The target is the Par3/HAL N-terminal domain-containing protein from Saprolegniaceae.

Target sequence: MAPREDNLKIMVLSRPALAVHVLEKVIVVSCGTGSQRIQWLGHVGIARYDETRLQGWLQLGQPVKITTSAGTLLNASDVICEVLHDKEHVYVEPSRRP

Starting minibinder sequence: QSYEEEFEELMEIIRSLAKNGDSKAKRAFSFFRTAFEIAVESGDEEAVEEVFKLMYSKIAELQ

Co-folded model of the target and the binder:
């Protein structure tokens, strides 16, 4: 039987909304449970850099580096909710510059 | 239908709307597949739905 103690984990797992800095823009990304990998966050931030068409990769390419405010380099394979908390700021370096 | 089935349907729609040799479409395909695979691996429905939103926006551009 799947244990129900995960009810308490569900209550503790906030729904992180992260401030994703992509160049001069700050994009708030709602991450659901945050169980997805950091690479997803980079891709979403880059896409949403283009606020009207959501195709920011046309200008910026792919995420190549994601760091915290403290300068910590996050691994693309890290799990969002394990390495970041709600309202945290991250900085995405794109593979292309305008 | 499953998320994988919906994803492949949206990719086929994008592929059918894109012109041959459209290099921007190839970058979009790579971008969507990477984001989708990560979202599905997580089991997070909101993460998957965000990817679909990006794909619908691309489809709207191509029409």
């Amino acid at each position: 039987m799947a244990p129900r103690e995960d009810n308490l984990k569900i209550m503790v797992l906030s729904r992180p909304a992260l401030a994703v800095h992509v160049l001069e823009k700050v994009i708030v990304v709602s991450c659901g449970t945050g169980s997805q990998r950091i690479q997803w966050l980079g891709h979403v931030g880059i896409a949403r850099y283009d606020e009207t068409r959501l195709q920011g990769w046309l200008q910026l390419g792919q995420p190549v580096k994601i760091t915290t405010s403290a300068g910590t380099l996050l691994n693309a394979s890290d799990v969002i909710c394990e390495v970041l908390h709600d309202k945290e700021h991250v900085y995405v370096e794109p593979s292309r510059r305008p | 239908q499953s998320y994988e089935e919906e994803f492949e349907e949206l990719m086929e729609i994008i592929r059918s709307l894109a012109k041959n040799g459209d290099s921007k479409a190839k970058r979009a395909f790579s971008f969507f597949r990477t984001a989708f695979e990560i979202a599905v691996e997580s089991g997070d429905e909101e993460a998957v739905e965000e990817v679909f939103k990006l794909m619908y926006s691309k489809i709207a551009e191509l029409q």

Every structure and effect on binding described here is a computed prediction, presumably a reasonable guess, and none has been measured.

## Round 1: Positions 38 and 44

The binder takes two changes, I to L at position 38 in helix 2 and D to Q at position 44 in the following loop. I38 rests against target R37, Q39 and W40, while D44 hydrogen-bonds to target T33. The variant should bind much more tightly than the starting design, according to the prediction.

L38 keeps target Q39 and W40, and Q44 touches G32 and bonds to Q36 and the backbone of C31 and T33. The wider polar network may help, though neither change can be credited alone. This variant becomes the template, the best design so far, on which further changes are made.

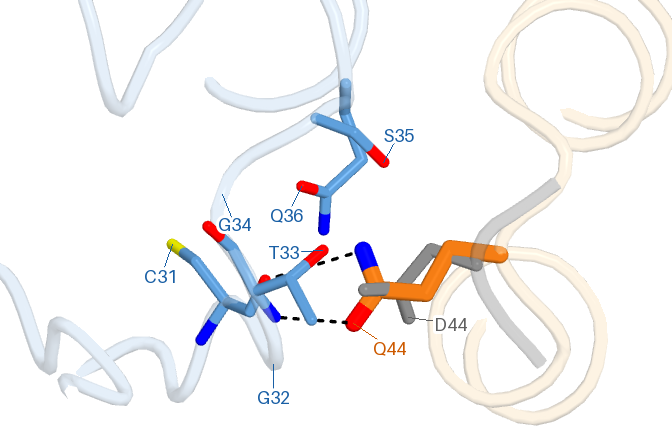
D to Q at position 44 beside target C31 to Q36, with the old side chain gray, the new one orange and target residues blue. Here and below, any dashes link polar atoms that lie close in one sampled model; a bond that most other predictions lack is treated as absent in the text.

## Round 2: Position 61

E to Q at position 61, in helix 3, alters a residue that forms a salt bridge with target R53 and a hydrogen bond with Q55. The predicted affinity trails that of the template. Q61 retains the hydrogen bond and touches target R53, so the missing charge pair is the likely cost.

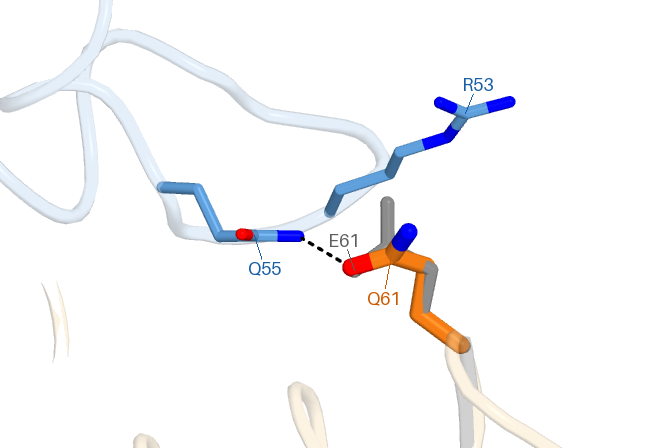
E to Q at position 61, with target R53 and Q55.

## Round 3: Position 57

S to Q at position 57 lengthens a helix 3 residue that bonds to the backbone of target R53 and touches target L54. The computed outcome for binding is a large loss. Q57 lies against both residues without the hydrogen bond, suggesting that contact alone cannot replace it.

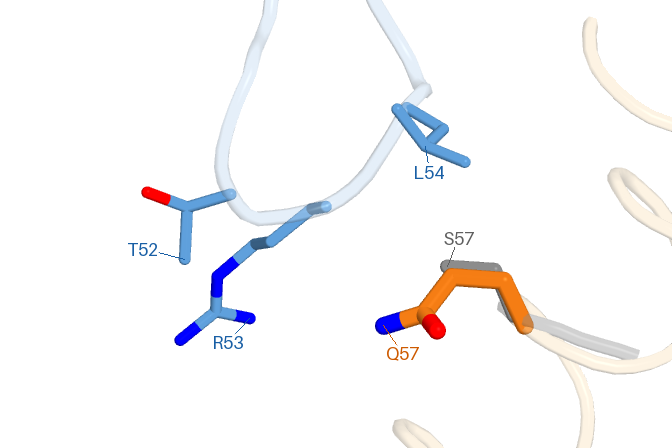
S to Q at position 57, with target T52, R53 and L54.

## Round 4: Position 42

S to T at position 42 adds a methyl group at the end of helix 2, where serine touches target Q36 and bonds through its backbone to S35. The variant is expected to bind less tightly than the template. T42 touches both but loses the bond, and binder Q44 shifts its partners. The branch may disturb the local hydrogen-bond geometry.

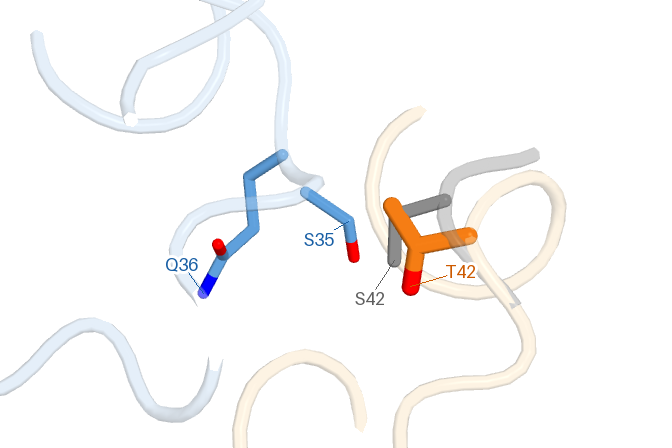
S to T at position 42, with target S35 and Q36.

## Round 5: Position 41

E to W at position 41, in helix 2, replaces the salt-bridge partner of target R37. The modelled affinity falls far below the template's. W41 contacts target R37 and V79, but the added surface apparently makes a poor substitute for a complementary charge.

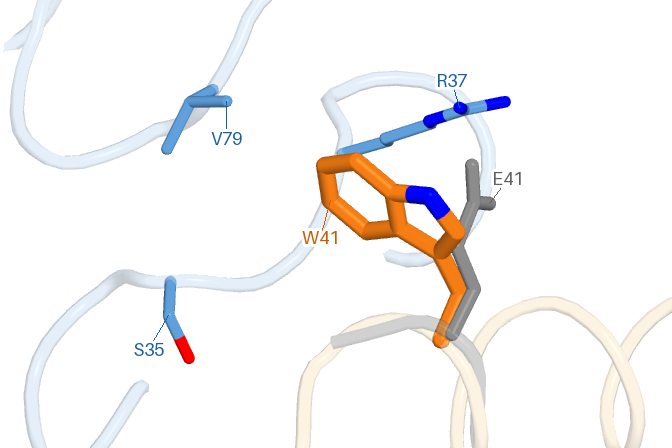
E to W at position 41, with target R37 and V79.

## Round 6: Position 50

E to M at position 50 affects a helix 3 residue that lies against target W40 and V44 and pairs with R48. The predicted result is a loss of binding. M50 preserves both nonpolar contacts, so although several contacts shift elsewhere, the absent salt bridge is the simplest explanation.

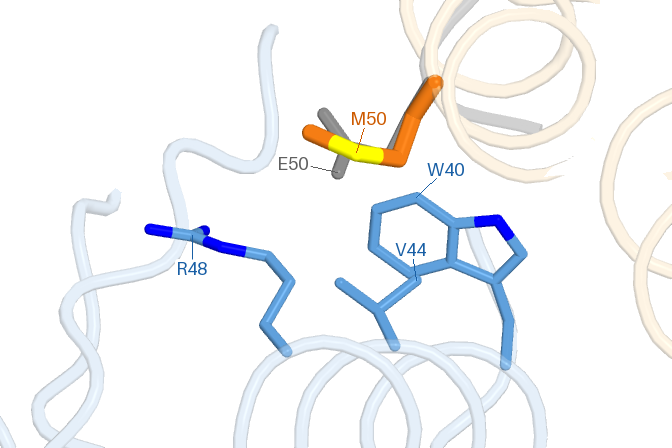
E to M at position 50, with target W40, V44 and R48.

## Round 7: Position 54

L to A at position 54 shortens a helix 3 side chain that meets target A47 and L54. The variant is predicted to bind far less tightly than the template. No reliable bound arrangement emerges, perhaps because alanine leaves a gap in the hydrophobic part of the interface.

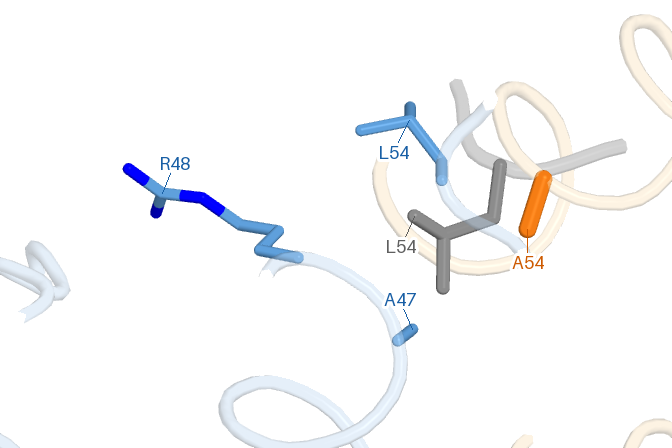
L to A at binder position 54, with target A47, R48 and L54.

## Round 8: Positions 32 and 38

Helix 2 takes F to W at position 32 and L to A at position 38. F32 contacts target W57, and L38 contacts target Q39 and W40. The computed affinity trails the template's by a wide margin. The binder cannot be placed with confidence. Crowding at 32, lost packing at 38, or both could be responsible.

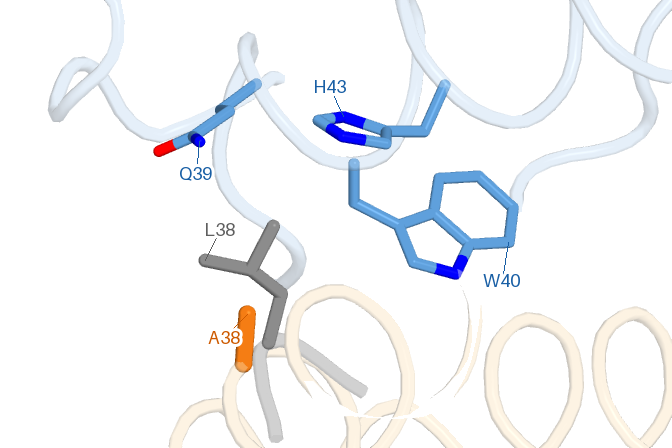
L to A at position 38, with the variant laid onto the template's pose beside target Q39, W40 and H43.

## Round 9: Position 27

R to D at position 27 reverses a charge in helix 2. The arginine touches target L58 and bonds to its backbone, while lying near the similarly charged target R96. The modelled effect on binding is a loss. D27 only grazes target W57 and forms no salt bridge, so it seems too short to make up for the contacts given away.

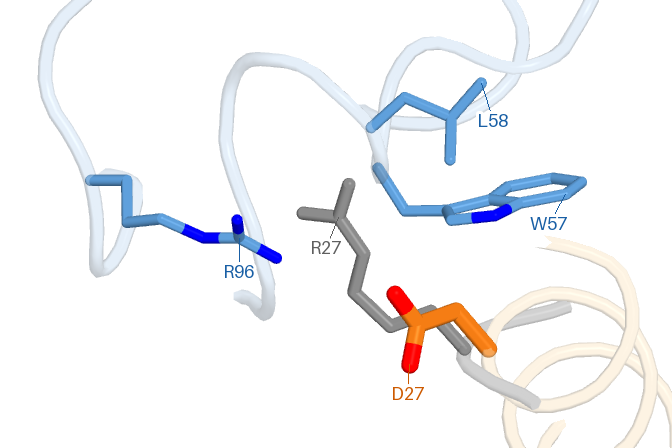
R to D at position 27, with target W57, L58 and R96.

## Round 10: Position 31

F to L at position 31 replaces a helix 2 ring nestled against target H43, A47 and W57. The variant is expected to bind much more weakly than the template. Its placement on the target is uncertain. Leucine is also hydrophobic, so the site probably calls for the size or flat face of the ring.

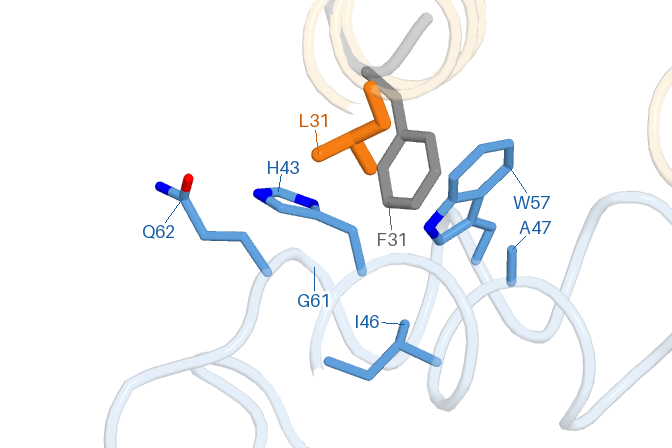
F to L at position 31, with target H43, A47 and W57.

## Round 11: Position 38

L to Q at position 38 puts an amide where leucine meets target Q39 and W40. The predicted affinity lies far below the template's. There is no dependable complex to inspect, but a polar group is plausibly costly to bury beside the target's tryptophan.

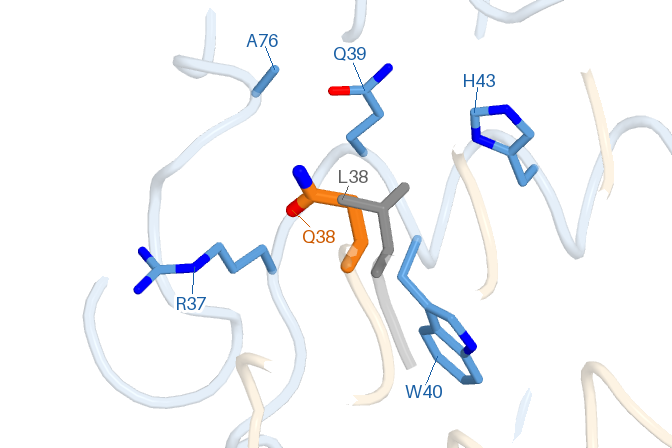
L to Q at position 38, with target R37, Q39, W40 and H43.

## Round 12: Position 27

R to E at position 27 again replaces the arginine that holds target L58 and sits near R96. The computed outcome for binding is an improvement. E27 forms a salt bridge with target R96 and rests on W57. With one more methylene than aspartate, glutamate apparently has the reach to turn a repulsion into an ion pair. This variant becomes the template.

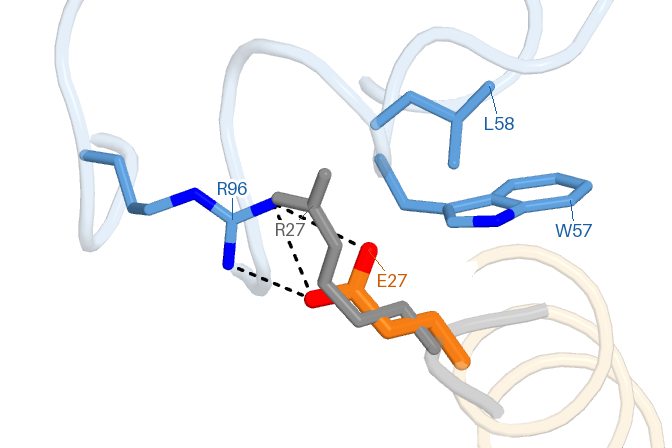
R to E at position 27, with target W57, L58 and R96.

## Round 13: Position 44

Q to N at position 44 shortens the loop residue that touches target G32 and bonds to Q36 and the backbone of C31 and T33. By prediction, the variant should bind much more tightly than the template.

N44 bonds to the same three target residues, while binder S42 and E46 gain contact with target S35 and G32, respectively. The shorter amide may let the loop sit closer, although these modest shifts only partly explain so large a gain. The change is carried forward into the template.

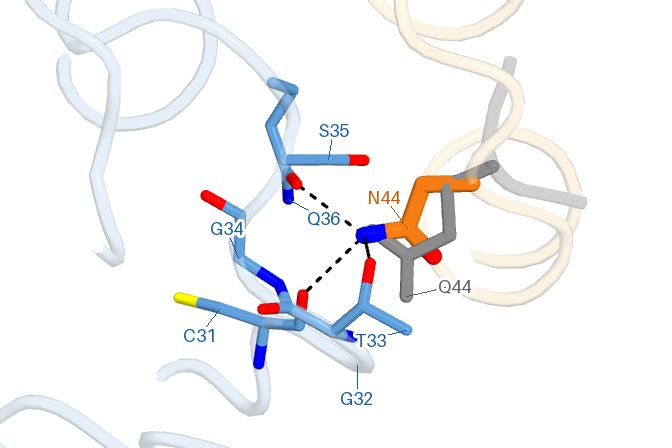
Q to N at position 44, with target C31 to Q36.

## Round 14: Position 54

L to I at position 54 moves the branch point of a side chain that now contacts target A47, R48 and L54. The modelled affinity roughly equals that of the template, which is kept. I54 trades target R48 for W57 and holds the other two. Taken with the alanine variant, this suggests that hydrophobic bulk matters more here than exact shape.

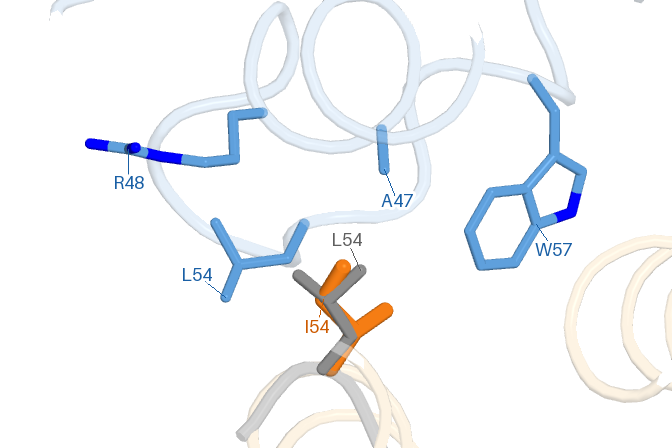
L to I at binder position 54, with target A47, R48, L54 and W57.

## Round 15: Position 57

S to R at position 57 replaces the serine that touches target L54 and bonds to the R53 backbone. The predicted outcome is essentially no change in binding, and the template stays. R57 lies along both residues and bonds to the backbone of target T52. Unlike glutamine, it finds a substitute backbone bond, which may be why it is tolerated.

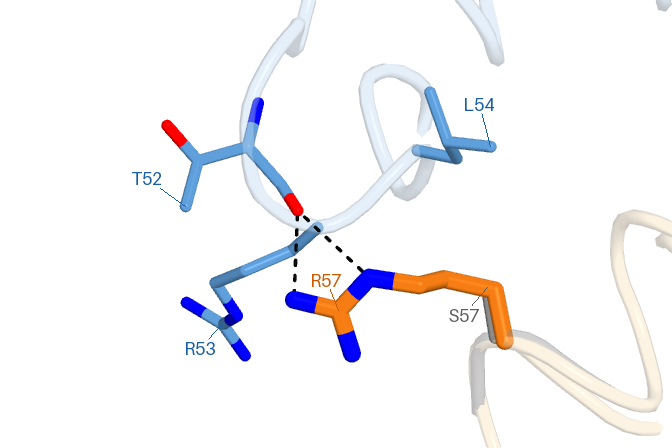
S to R at position 57, with target T52, R53 and L54.

## Round 16: Position 50

E to V at position 50 puts a short, branched residue where glutamate contacts target W40 and V44 and pairs with R48. The variant is expected to bind far less tightly than the template. Like methionine, V50 keeps the nonpolar contacts without the salt bridge. Binder E27 and S57 also lose contact with target W57 and L54, respectively, so a poorer overall fit may add to the cost.

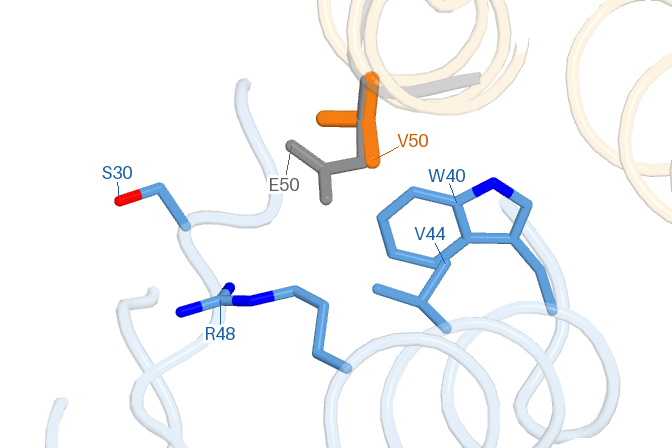
E to V at position 50, with target W40, V44 and R48.

## Round 17: Position 24

K to I at position 24 alters a helix 2 residue that touches target L58 and lies near the positive target R53. The computed affinity trails the template's. I24 still touches target L58 and the like-charge pairing is gone, so the contacts do not explain the loss.

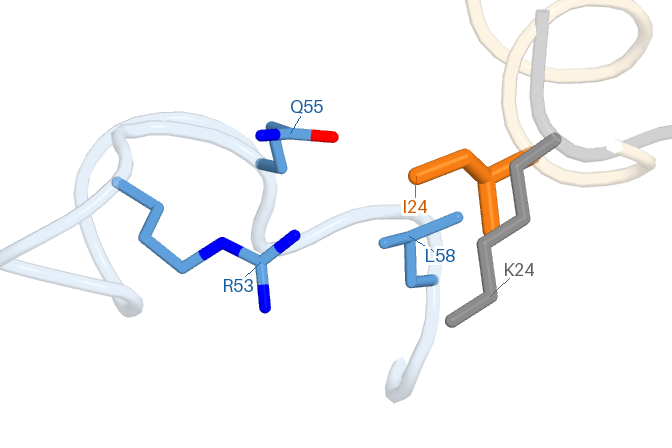
K to I at position 24, with target R53, Q55 and L58.

## Round 18: Position 39

A to V at position 39 enlarges a helix 2 residue that just brushes target W40. The modelled outcome for binding is a large loss. V39 makes fuller contact with that tryptophan, but binder E27 and S57 lose their packing against the target. The extra bulk may shift how the helices sit.

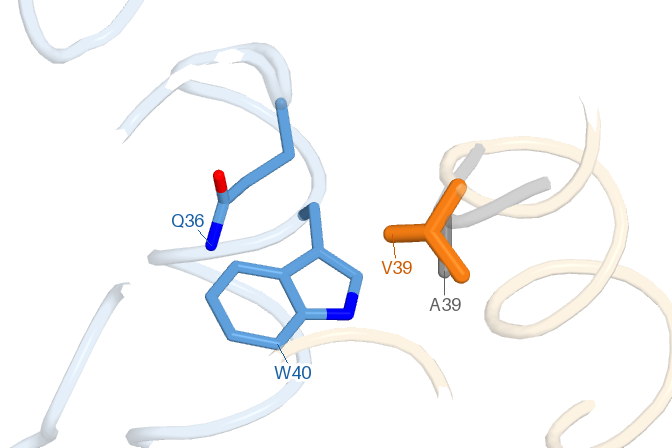
A to V at position 39, with target Q36 and W40.

## Round 19: Position 47

A to V at position 47 enlarges a helix 3 residue seated against target Q36 and W40. The variant is predicted to bind much less tightly than the template. No trustworthy binding mode is found, possibly because the space that fits alanine cannot take two more methyl groups.

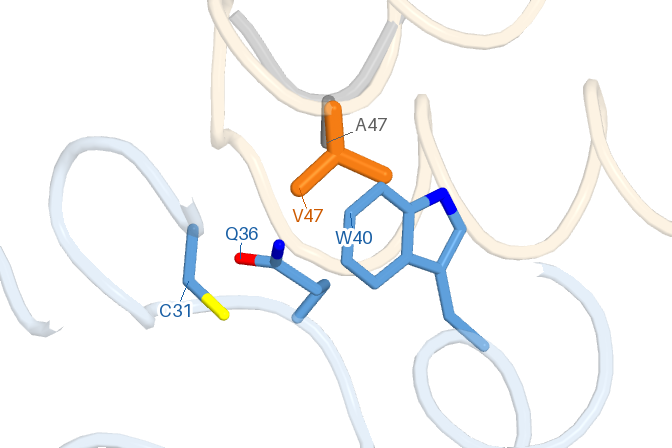
A to V at binder position 47, with the variant laid onto the template's pose beside target C31, Q36 and W40.

## The final design

The best design is the template from round 13, predicted to bind far more tightly than the start. It carries R to E at position 27, I to L at position 38 and, by way of glutamine, D to N at position 44.

Final sequence: QSYEEEFEELMEIIRSLAKNGDSKAKEAFSFFRTAFELAVESGNEEAVEEVFKLMYSKIAELQ

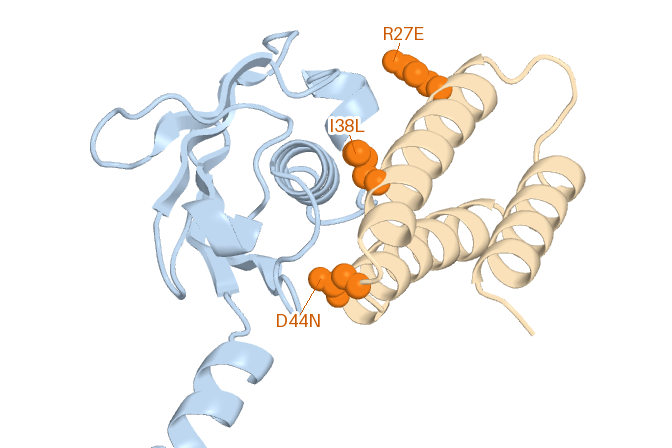
The final complex, with the target pale blue, the binder pale orange and the side chains that differ from the start as orange spheres.

The predictions favor a binder with a hydrophobic center facing target W40, H43, A47, L54 and W57. That means an aromatic ring at binder position 31, a nonpolar residue such as leucine at 38, and leucine or isoleucine at 54. Beside target W40, binder positions 39 and 47 do best kept as small as alanine.

Around this center, they favor glutamates at binder positions 27, 41, 50 and 61, paired with target R96, R37, R48 and R53, respectively. They also favor asparagine at 44 and serine at 42 against the target's C31 to Q36 loop, a side chain at 57 that can bond to the target backbone, and lysine over isoleucine at 24. The changes to avoid are those that shrink the central hydrophobic residues or make them polar, add a branch at the small positions, or leave an acid neutralized or too short to reach its arginine.